# Reshaping an antibody against YhbY

A glutamate on one helix of the target sits ringed by a single antibody loop. The target is YhbY, an RNA-binding protein from Coxiellaceae, and the binder is an antibody Fv. All structures and binding effects here are model predictions, and experiments might tell a different story.

Target sequence: MMLTRSFQKTLIAKAHSLKPVVQLGQNGLTPAVHDEIDVQLLKHELIKIKLNVQDKEAFEELVRLIPEKHQAFCIQSIGRTIVLYKENPNLRK

Starting Fv: VH: QVHLEESGGGLVKPGGSLRLSCVASGFKFYAYAMSWIRQAPGKGLEWLSYISLESSKISNADSMKGRFTISRDNARSSLYLQVHSLRVEDTAVYYCAREINNRYSNPMIFAHWGQGTLVTVSS VL: QSALTQPPSASGTPGQRVTISCSGSSSTIEDGDAHWYQQLPGTAPKLLIYSDSKRPSGVPDRFSGSRSGTSASLAISGLRSEDEADYYCAAVDVSLKQGVFGTGTKVTVL

Predicted structure:
């Protein structure tokens, strides 16, 4: 639902150096793309993904749907890329 | 044009139940999180409940205490609030409101509201 | 626990500046964003300010918002008779993951 302001600022700062690890192509949010997003969030918690969608309304719809599907947060959007965060406590053991 | 219309209010005795509905039109209902807010006569606004696009995230105020259940039917562009075990202090106008479509998951931004449905709980 | 405290009333004459405080906590205003709603008599609330200081389309720039520490503030400059309304701040309590509205302020134009 929401992150603290200070933590969100920390994530935005960390995201500056990230490169996209997942790209959505012409087929959109296929099951394979969803699985890859899940894998990347589990591995890294904070990821950047590229949405290769020309239509602005379609882009905005994806920005809404992807965080919902993955129970993740969109913390930033730059051009056609978005930054997602999902906590994985297992990475801190 | 974005429109939200609440219904299902009315007069009910303490201990009773009601199902409130909010029918949406003029936008892609399935793409927006929704909330219920109430306002007792002469009192302030009270947030009650939030539901995400596909109901995967639900949040409730403590005042709900398991008596109120939010749900949605995206195929019918409808939001619901099932209210049970009603008390006199539940007397209020009940509003549905659409979350702003923002990229940063910032709830409590309601640019569109219905006009409300009055629930009166009285003996 | 989660409370956003506002003064119950504020007043001014036409043309004056009125400010309304919203006192929250670390888990509401400090760690989250503040939003503001105007409610004219007999109407549903209207979004006035979101994300601390942003105005939706159609809200005049004489309405402004700010935040500092655990408090947020709404300012109405150039007060007009149509500004007579109730004003509510709103936020999420990020620790409880619950929405919260402020206690409300009735603005009277004298």
């Amino acid at each position: 639902m929401m992150l603290t302001r200070s933590f969100q600022k920390t994530l935005i700062a960390k995201a500056h150096s990230l490169k996209p690890v997942v790209q959505l192509g012409q087929n959109g949010l296929t099951p394979a793309v969803h699985d890859e997003i899940d894998v990347q969030l589990l591995k890294h918690e904070l990821i950047k993904i590229k949405l290769n969608v020309q239509d602005k309304e379609a882009f905005e719809e994806l920005v809404r749907l992807i965080p919902e599907k993955h129970q993740a947060f969109c913390i930033q959007s730059i051009g056609r890329t978005i930054v997602l965060y999902k906590e994985n406590p297992n990475l801190r053991k | 044009q974005v429109h939200l219309e609440e219904s299902g209010g009315g007069l009910v005795k303490p201990g009773g139940s009601l199902r409130l509905s909010c029918v949406a039109s003029g936008f892609k209902f399935y793409a927006y999180a929704m909330s219920w807010i109430r306002q007792a006569p002469g009192k302030g606004l009270e947030w009650l409940s939030y539901i995400s696009l596909e109901s995967s995230k639900i949040s409730n105020a403590d005042s709900m205490k398991g008596r109120f259940t939010i749900s949605r039917d995206n195929a019918r562009s409808s939001l619901y609030l099932q209210v049970h075990s009603l008390r006199v202090e539940d007397t209020a106008v009940y509003y549905c409101a659409r979350e702003i479509n923002n990229r940063y998951s910032n709830p409590m931004i309601f640019a569109h509201w219905g006009q409300g449905t009055l629930v009166t709980v009285s003996s | 626990q989660s409370a956003l405290t506002q003064p119950p009333s504020a007043s001014g004459t036409p043309g004056q500046r009125v400010t309304i405080s919203c006192s929250g906590s670390s888990s509401t205003i400090e760690d989250g964003d503040a939003h503001w709603y105007q409610q004219l008599p007999g109407t549903a609330p209207k979004l006035l300010i979101y994300s601390d200081s942003k105005r939706p389309s159609g809200v005049p720039d004489r309405f402004s918002g700010s935040r500092s520490g655990t408090s947020a503030s709404l300012a109405i400059s150039g007060l007009r008779s149509e500004d007579e309304a109730d004003y509510y701040c709103a936020a999420v309590d990020v620790s409880l993951k619950q929405g919260v509205f402020g206690t409300g302020t009735k603005v009277t134009v004298l």

Numbering is sequential along each chain. That glutamate is target E68, and the loop is CDR-H2. CDR-H3 reaches target E60 and a neighbouring strand, while the light chain covers the target's N-terminal residues, M2 to R5.

## Round 1

For the variant with heavy-chain Y30→D and light-chain V92→K, predicted affinity holds roughly steady. In CDR-H1, Y30 only grazes target E61, and aspartate makes no lasting contact. In CDR-L3, lysine lies against target M2 as valine does, perhaps using its aliphatic stem. Neither mutation is kept.

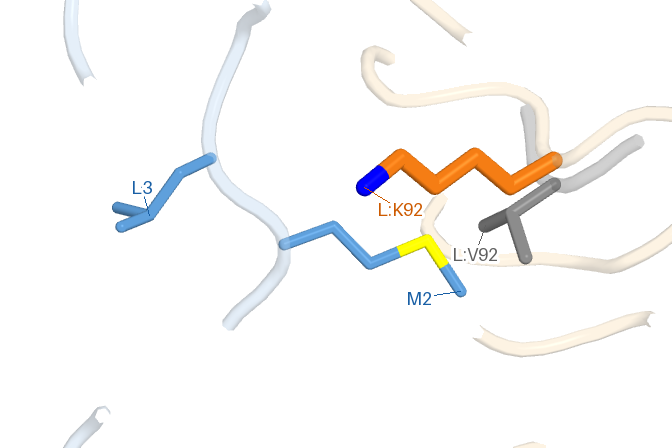
Light-chain V92→K beside target M2 and L3, with the old side chain gray, the new one orange and target residues blue. Throughout, dashed lines are the polar contacts of just the one model drawn; a bond that most other predictions lack is treated as absent in the text.

## Round 2

Heavy-chain L53→P with N101→S, modelled against the target, gives a gain in affinity. Oddly, both give up contacts: L53 in CDR-H2 rests against target R64 and E68, where proline just brushes E68, and CDR-H3 loses the N101 hydrogen bond to R64. The pose shifts, however, and heavy-chain E54 and K57 form salt bridges with target R64 and E68, respectively, which may explain the gain. This becomes the baseline.

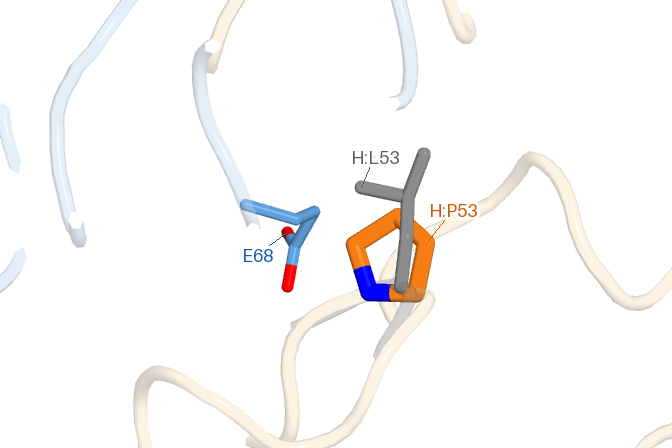
Heavy-chain L53→P near target E68, with the old binder overlaid on the new pose.

## Round 3

Here heavy-chain E54→K, S56→R and S105→A are examined, and predicted binding is essentially unaffected. Position 54 loses its bridge to target R64, and 56 its hydroxyl bond to E68. In CDR-H3, alanine abandons the serine's contacts with target L3, Q8 and F73. As the pose moves, heavy-chain K28 and Y30 engage target E61, possibly compensating. The baseline stays.

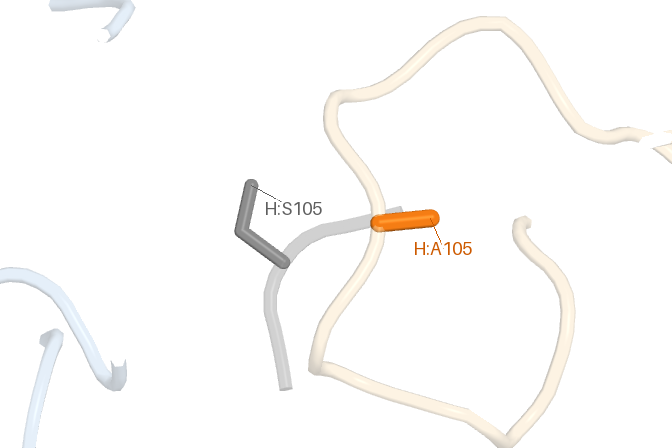
Heavy-chain S105→A, with the old binder overlaid on the new pose and no target residue near enough to draw.

## Round 4

With heavy-chain S52→Y and light-chain D33→Y and G99→L, predicted affinity declines sharply, and the Fv cannot be placed reliably. In the baseline, S52 hydrogen-bonds to target E68, D33 to the backbone of target S6, and G99 skims target M2. All three replacements are bulkier, so crowding is plausible, but no single culprit emerges.

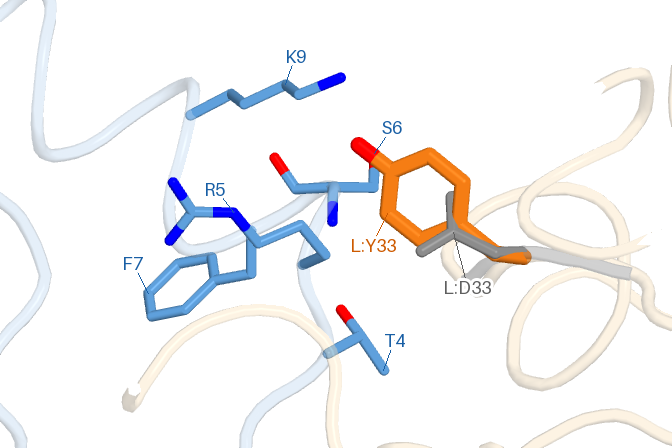
Light-chain D33→Y overlaid on the baseline pose, near target T4, R5, S6, F7 and K9.

## Round 5

Heavy-chain S56→R with S105→A shows a loss in computed affinity. Arginine still touches target E68 but drops the serine's hydrogen bonds and nears the like-charged target K69. Alanine keeps only glancing contacts. This is round 3 without E54→K, so that lysine seems to help in this background. Both mutations are discarded.

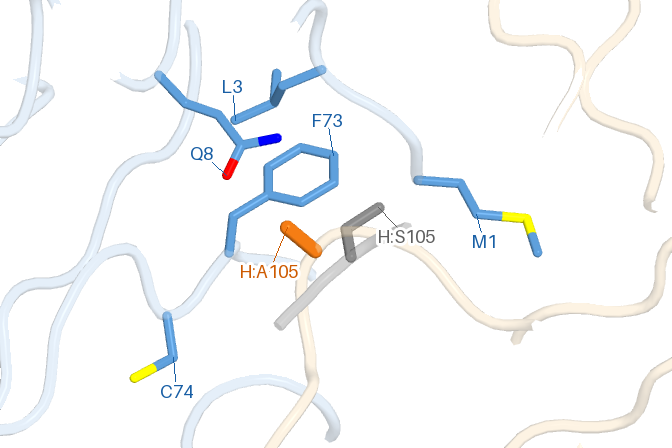
Heavy-chain S105→A among target M1, L3, Q8, F73 and C74.

## Round 6

Next come heavy-chain R103→T and S105→A, and predicted binding is greatly diminished, with no dependable placement. From CDR-H3, R103 bridges to target E60 and hydrogen-bonds to target S77; threonine has neither its charge nor its reach. Since S105→A appears in milder outcomes, losing the arginine is the likelier cause.

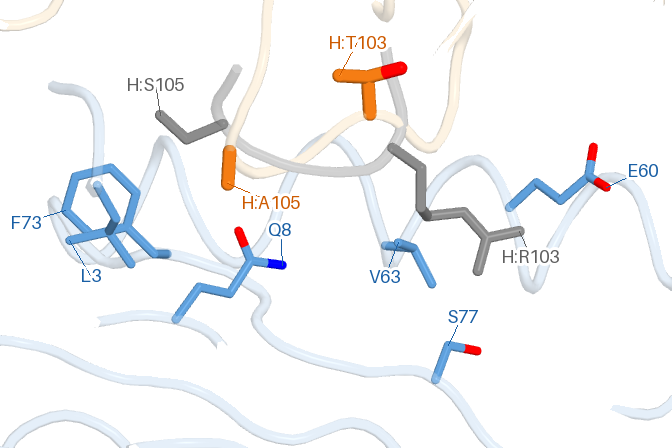
Heavy-chain R103→T and S105→A with target L3, Q8, E60, V63, F73 and S77.

## Round 7

For heavy-chain S105→A with light-chain K97→E, expected affinity stays about level. In CDR-L3, glutamate trades the lysine's salt bridge to target E87 for packing and hydrogen bonds along the backbone of target M1 and M2. Alanine again sheds the serine's hydrogen bonds, so the two may cancel. The baseline is unchanged.

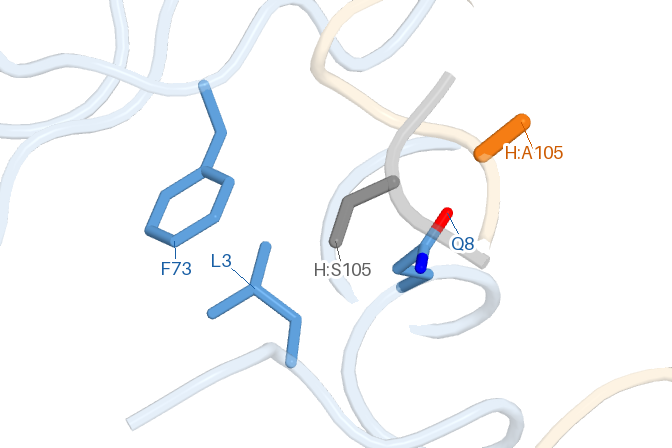
Heavy-chain S105→A near target L3, Q8 and F73.

## Round 8

Heavy-chain E54→K and S56→R with light-chain K97→E yield a predicted gain in affinity. K54 gives up the bridge to target R64 but lies along L65 and E68, and R56 rests against target E68 and K69. E97 again holds the N-terminus, where a carboxylate suits exposed backbone amides. Heavy-chain K28 and Y30 engage target E61, as they also do in rounds 3 and 7, so retaining heavy-chain S105 may matter. All three mutations enter the baseline.

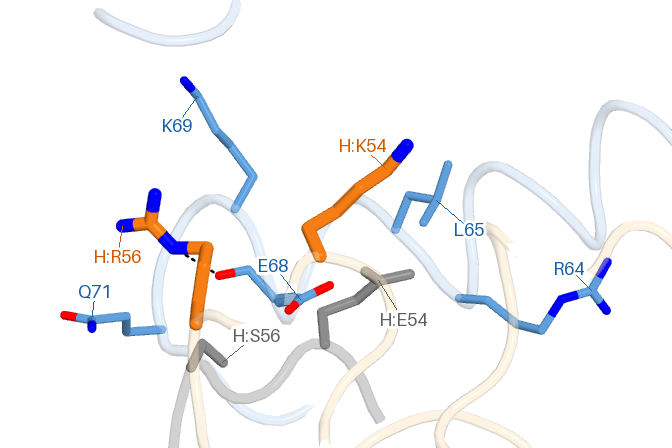
Heavy-chain E54→K and S56→R beside target R64, L65, E68, K69 and Q71.

## Round 9

Here the mutations are heavy-chain R56→T and light-chain G32→S, and modelled binding is enhanced. Threonine keeps the backbone hydrogen bond to target E68 and restores a side-chain one, while removing a positive charge beside target K69. S32, in CDR-L1, loses the glycine's backbone bond to target R5. The contacts point to threonine, though it is not tested alone. Both carry forward.

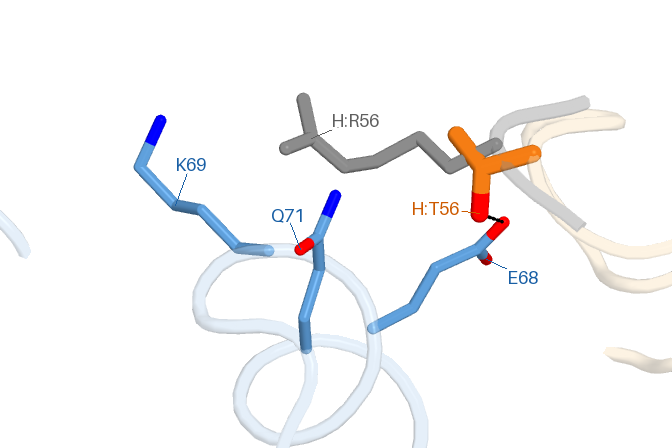
Heavy-chain R56→T with target E68, K69 and Q71.

## Round 10

For heavy-chain Y30→P with S52→A, predicted affinity falls steeply. Y30 now hydrogen-bonds to target E61 and leans on E61 and L65, whereas proline hardly reaches L65. Alanine cannot make the serine's bond to target E68. Two hydroxyls that serve acidic partners vanish together, and either could account for the fall.

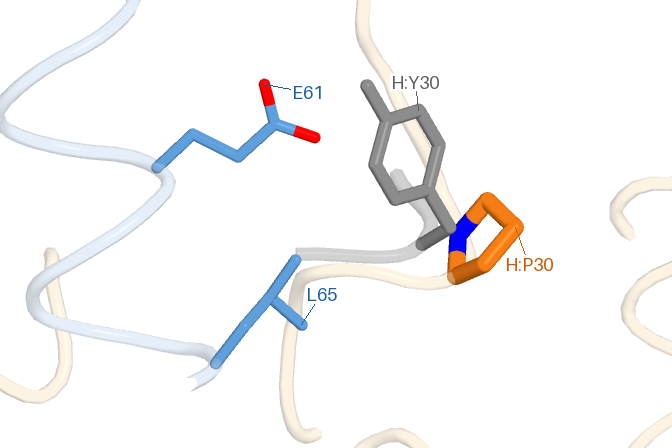
Heavy-chain Y30→P near target E61 and L65.

## Round 11

Heavy-chain S52→N and R103→F with light-chain V94→W bring a large loss in computed affinity and no trustworthy complex. Phenylalanine might cover target V63 as R103 does, but cannot pair with E60. Asparagine alters the donor to target E68, and tryptophan adds bulk where valine meets target M2. Their effects cannot be separated.

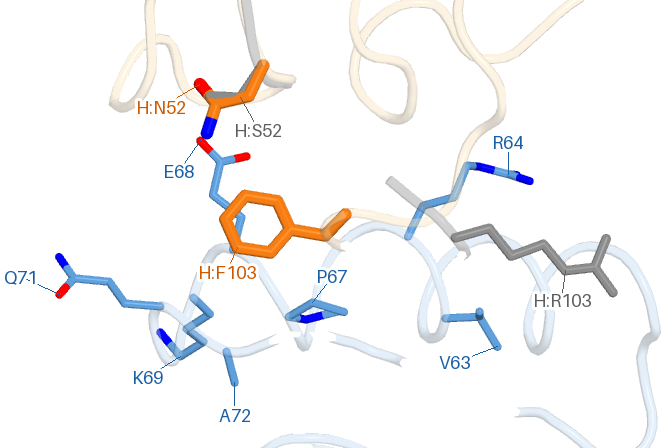
Heavy-chain R103→F and S52→N overlaid on the baseline pose, with nearby target residues including V63, R64 and E68.

## Round 12

Heavy-chain T56→K is examined with light-chain D31→F. Predicted binding is much weakened, and the placement becomes uncertain. Lysine removes the hydroxyl bonded to target E68, although arginine is accommodated here in round 8. That casts some suspicion on the phenylalanine, which replaces a small CDR-L1 residue lying against target T4 and pairing backbones with R5.

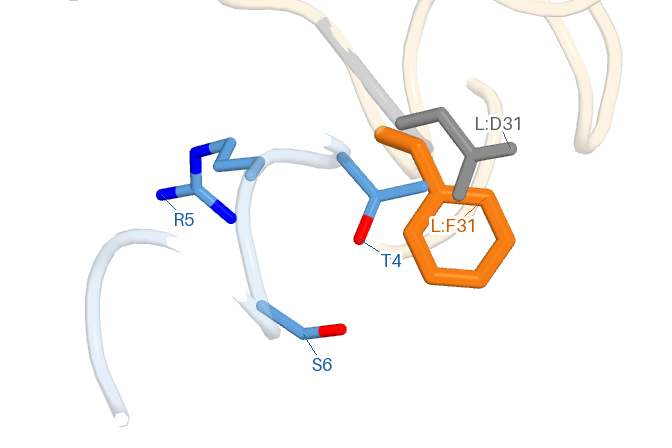
Light-chain D31→F overlaid on the baseline pose, beside target T4, R5 and S6.

## Round 13

With light-chain D31→L, D52→L and E97→R, expected affinity drops heavily, again without a credible binding mode. Three acids go at once: D31 beside target T4 and R5, D52 of CDR-L2 from its bridge to R5, and E97 from target M1 and M2. Charge complementarity with this basic end of the target probably suffers.

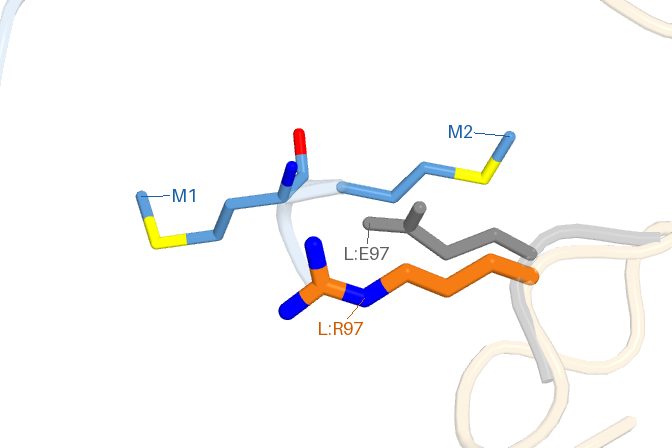
Light-chain E97→R overlaid on the baseline pose, near target M1 and M2.

## Round 14

Heavy-chain K28→Y with light-chain V92→M shows a predicted loss in affinity. Tyrosine swaps a salt bridge to target E61 for simple contact with E57, and heavy-chain A31 loses its backbone bond to target R64. Methionine still meets target M2, so the CDR-H1 mutation looks more responsible. The baseline stands.

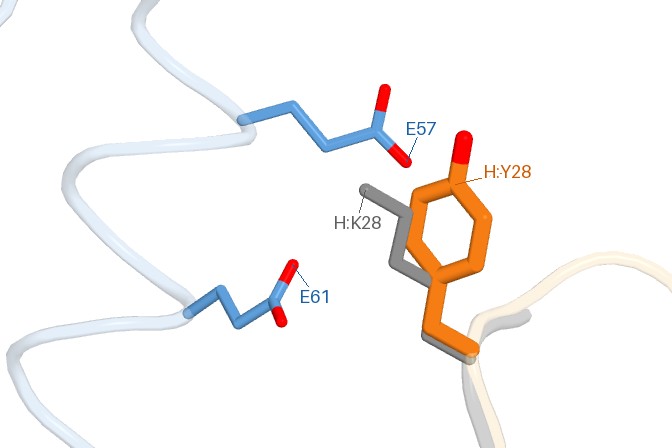
Heavy-chain K28→Y with target E57 and E61.

## Round 15

Here heavy-chain S55→N and light-chain D31→N are examined, and modelled binding is diminished. N55 adds a backbone bond to target E68, which serine only skirts, and N31 preserves the contacts with target T4 and R5, though light-chain V94 leaves target M2. The contacts explain little; losing negative charge near R5 is one possibility.

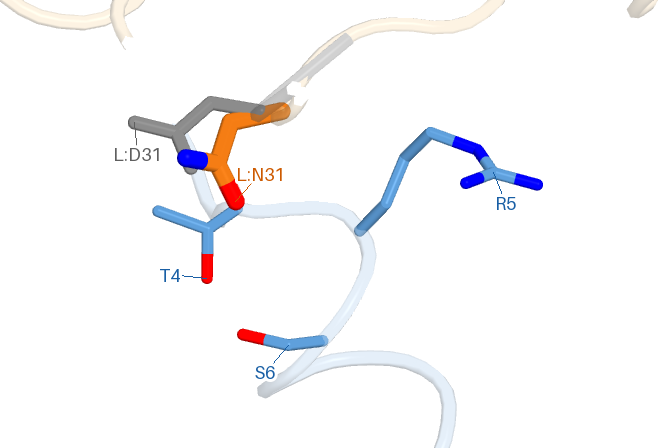
Light-chain D31→N beside target T4, R5 and S6.

## What the target wants

The best design is that of round 9, carrying heavy-chain P53, K54, T56 and S101 and light-chain S32 and E97. Its predicted binding is far better than the starting Fv's, with moderate confidence in the interface.

Final Fv: VH: QVHLEESGGGLVKPGGSLRLSCVASGFKFYAYAMSWIRQAPGKGLEWLSYISPKSTKISNADSMKGRFTISRDNARSSLYLQVHSLRVEDTAVYYCAREISNRYSNPMIFAHWGQGTLVTVSS VL: QSALTQPPSASGTPGQRVTISCSGSSSTIEDSDAHWYQQLPGTAPKLLIYSDSKRPSGVPDRFSGSRSGTSASLAISGLRSEDEADYYCAAVDVSLEQGVFGTGTKVTVL

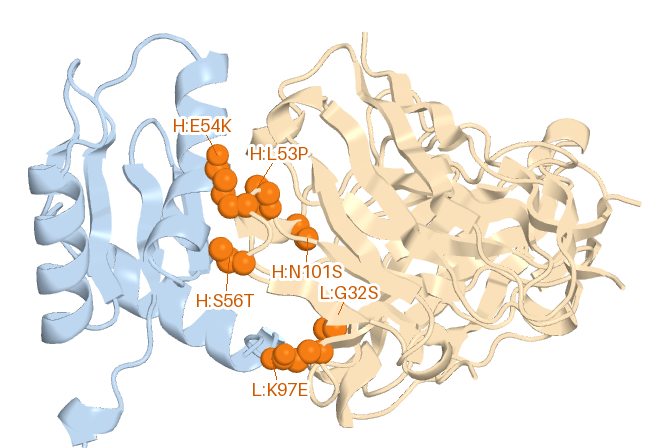
The final complex, with the target pale blue, the binder pale orange and side chains that differ from the start as orange spheres.

Along the target's helix, the predictions favor small hydroxyls at heavy-chain 52 and 56 for E68, arginine at heavy-chain 103 for E60, and heavy-chain K28 and Y30 for E61. Heavy-chain S105, against target F73, seems worth keeping.

At the target's N-terminus they favor acids: light-chain D31, D33 and D52 around R5, and E97 at the M1 and M2 backbone, with light-chain V92 and V94 offering nonpolar surface to M2.

They disfavor stripping these charges or hydroxyls and putting bulky side chains at small polar positions. Every round combines mutations, so these position-by-position preferences remain inferences.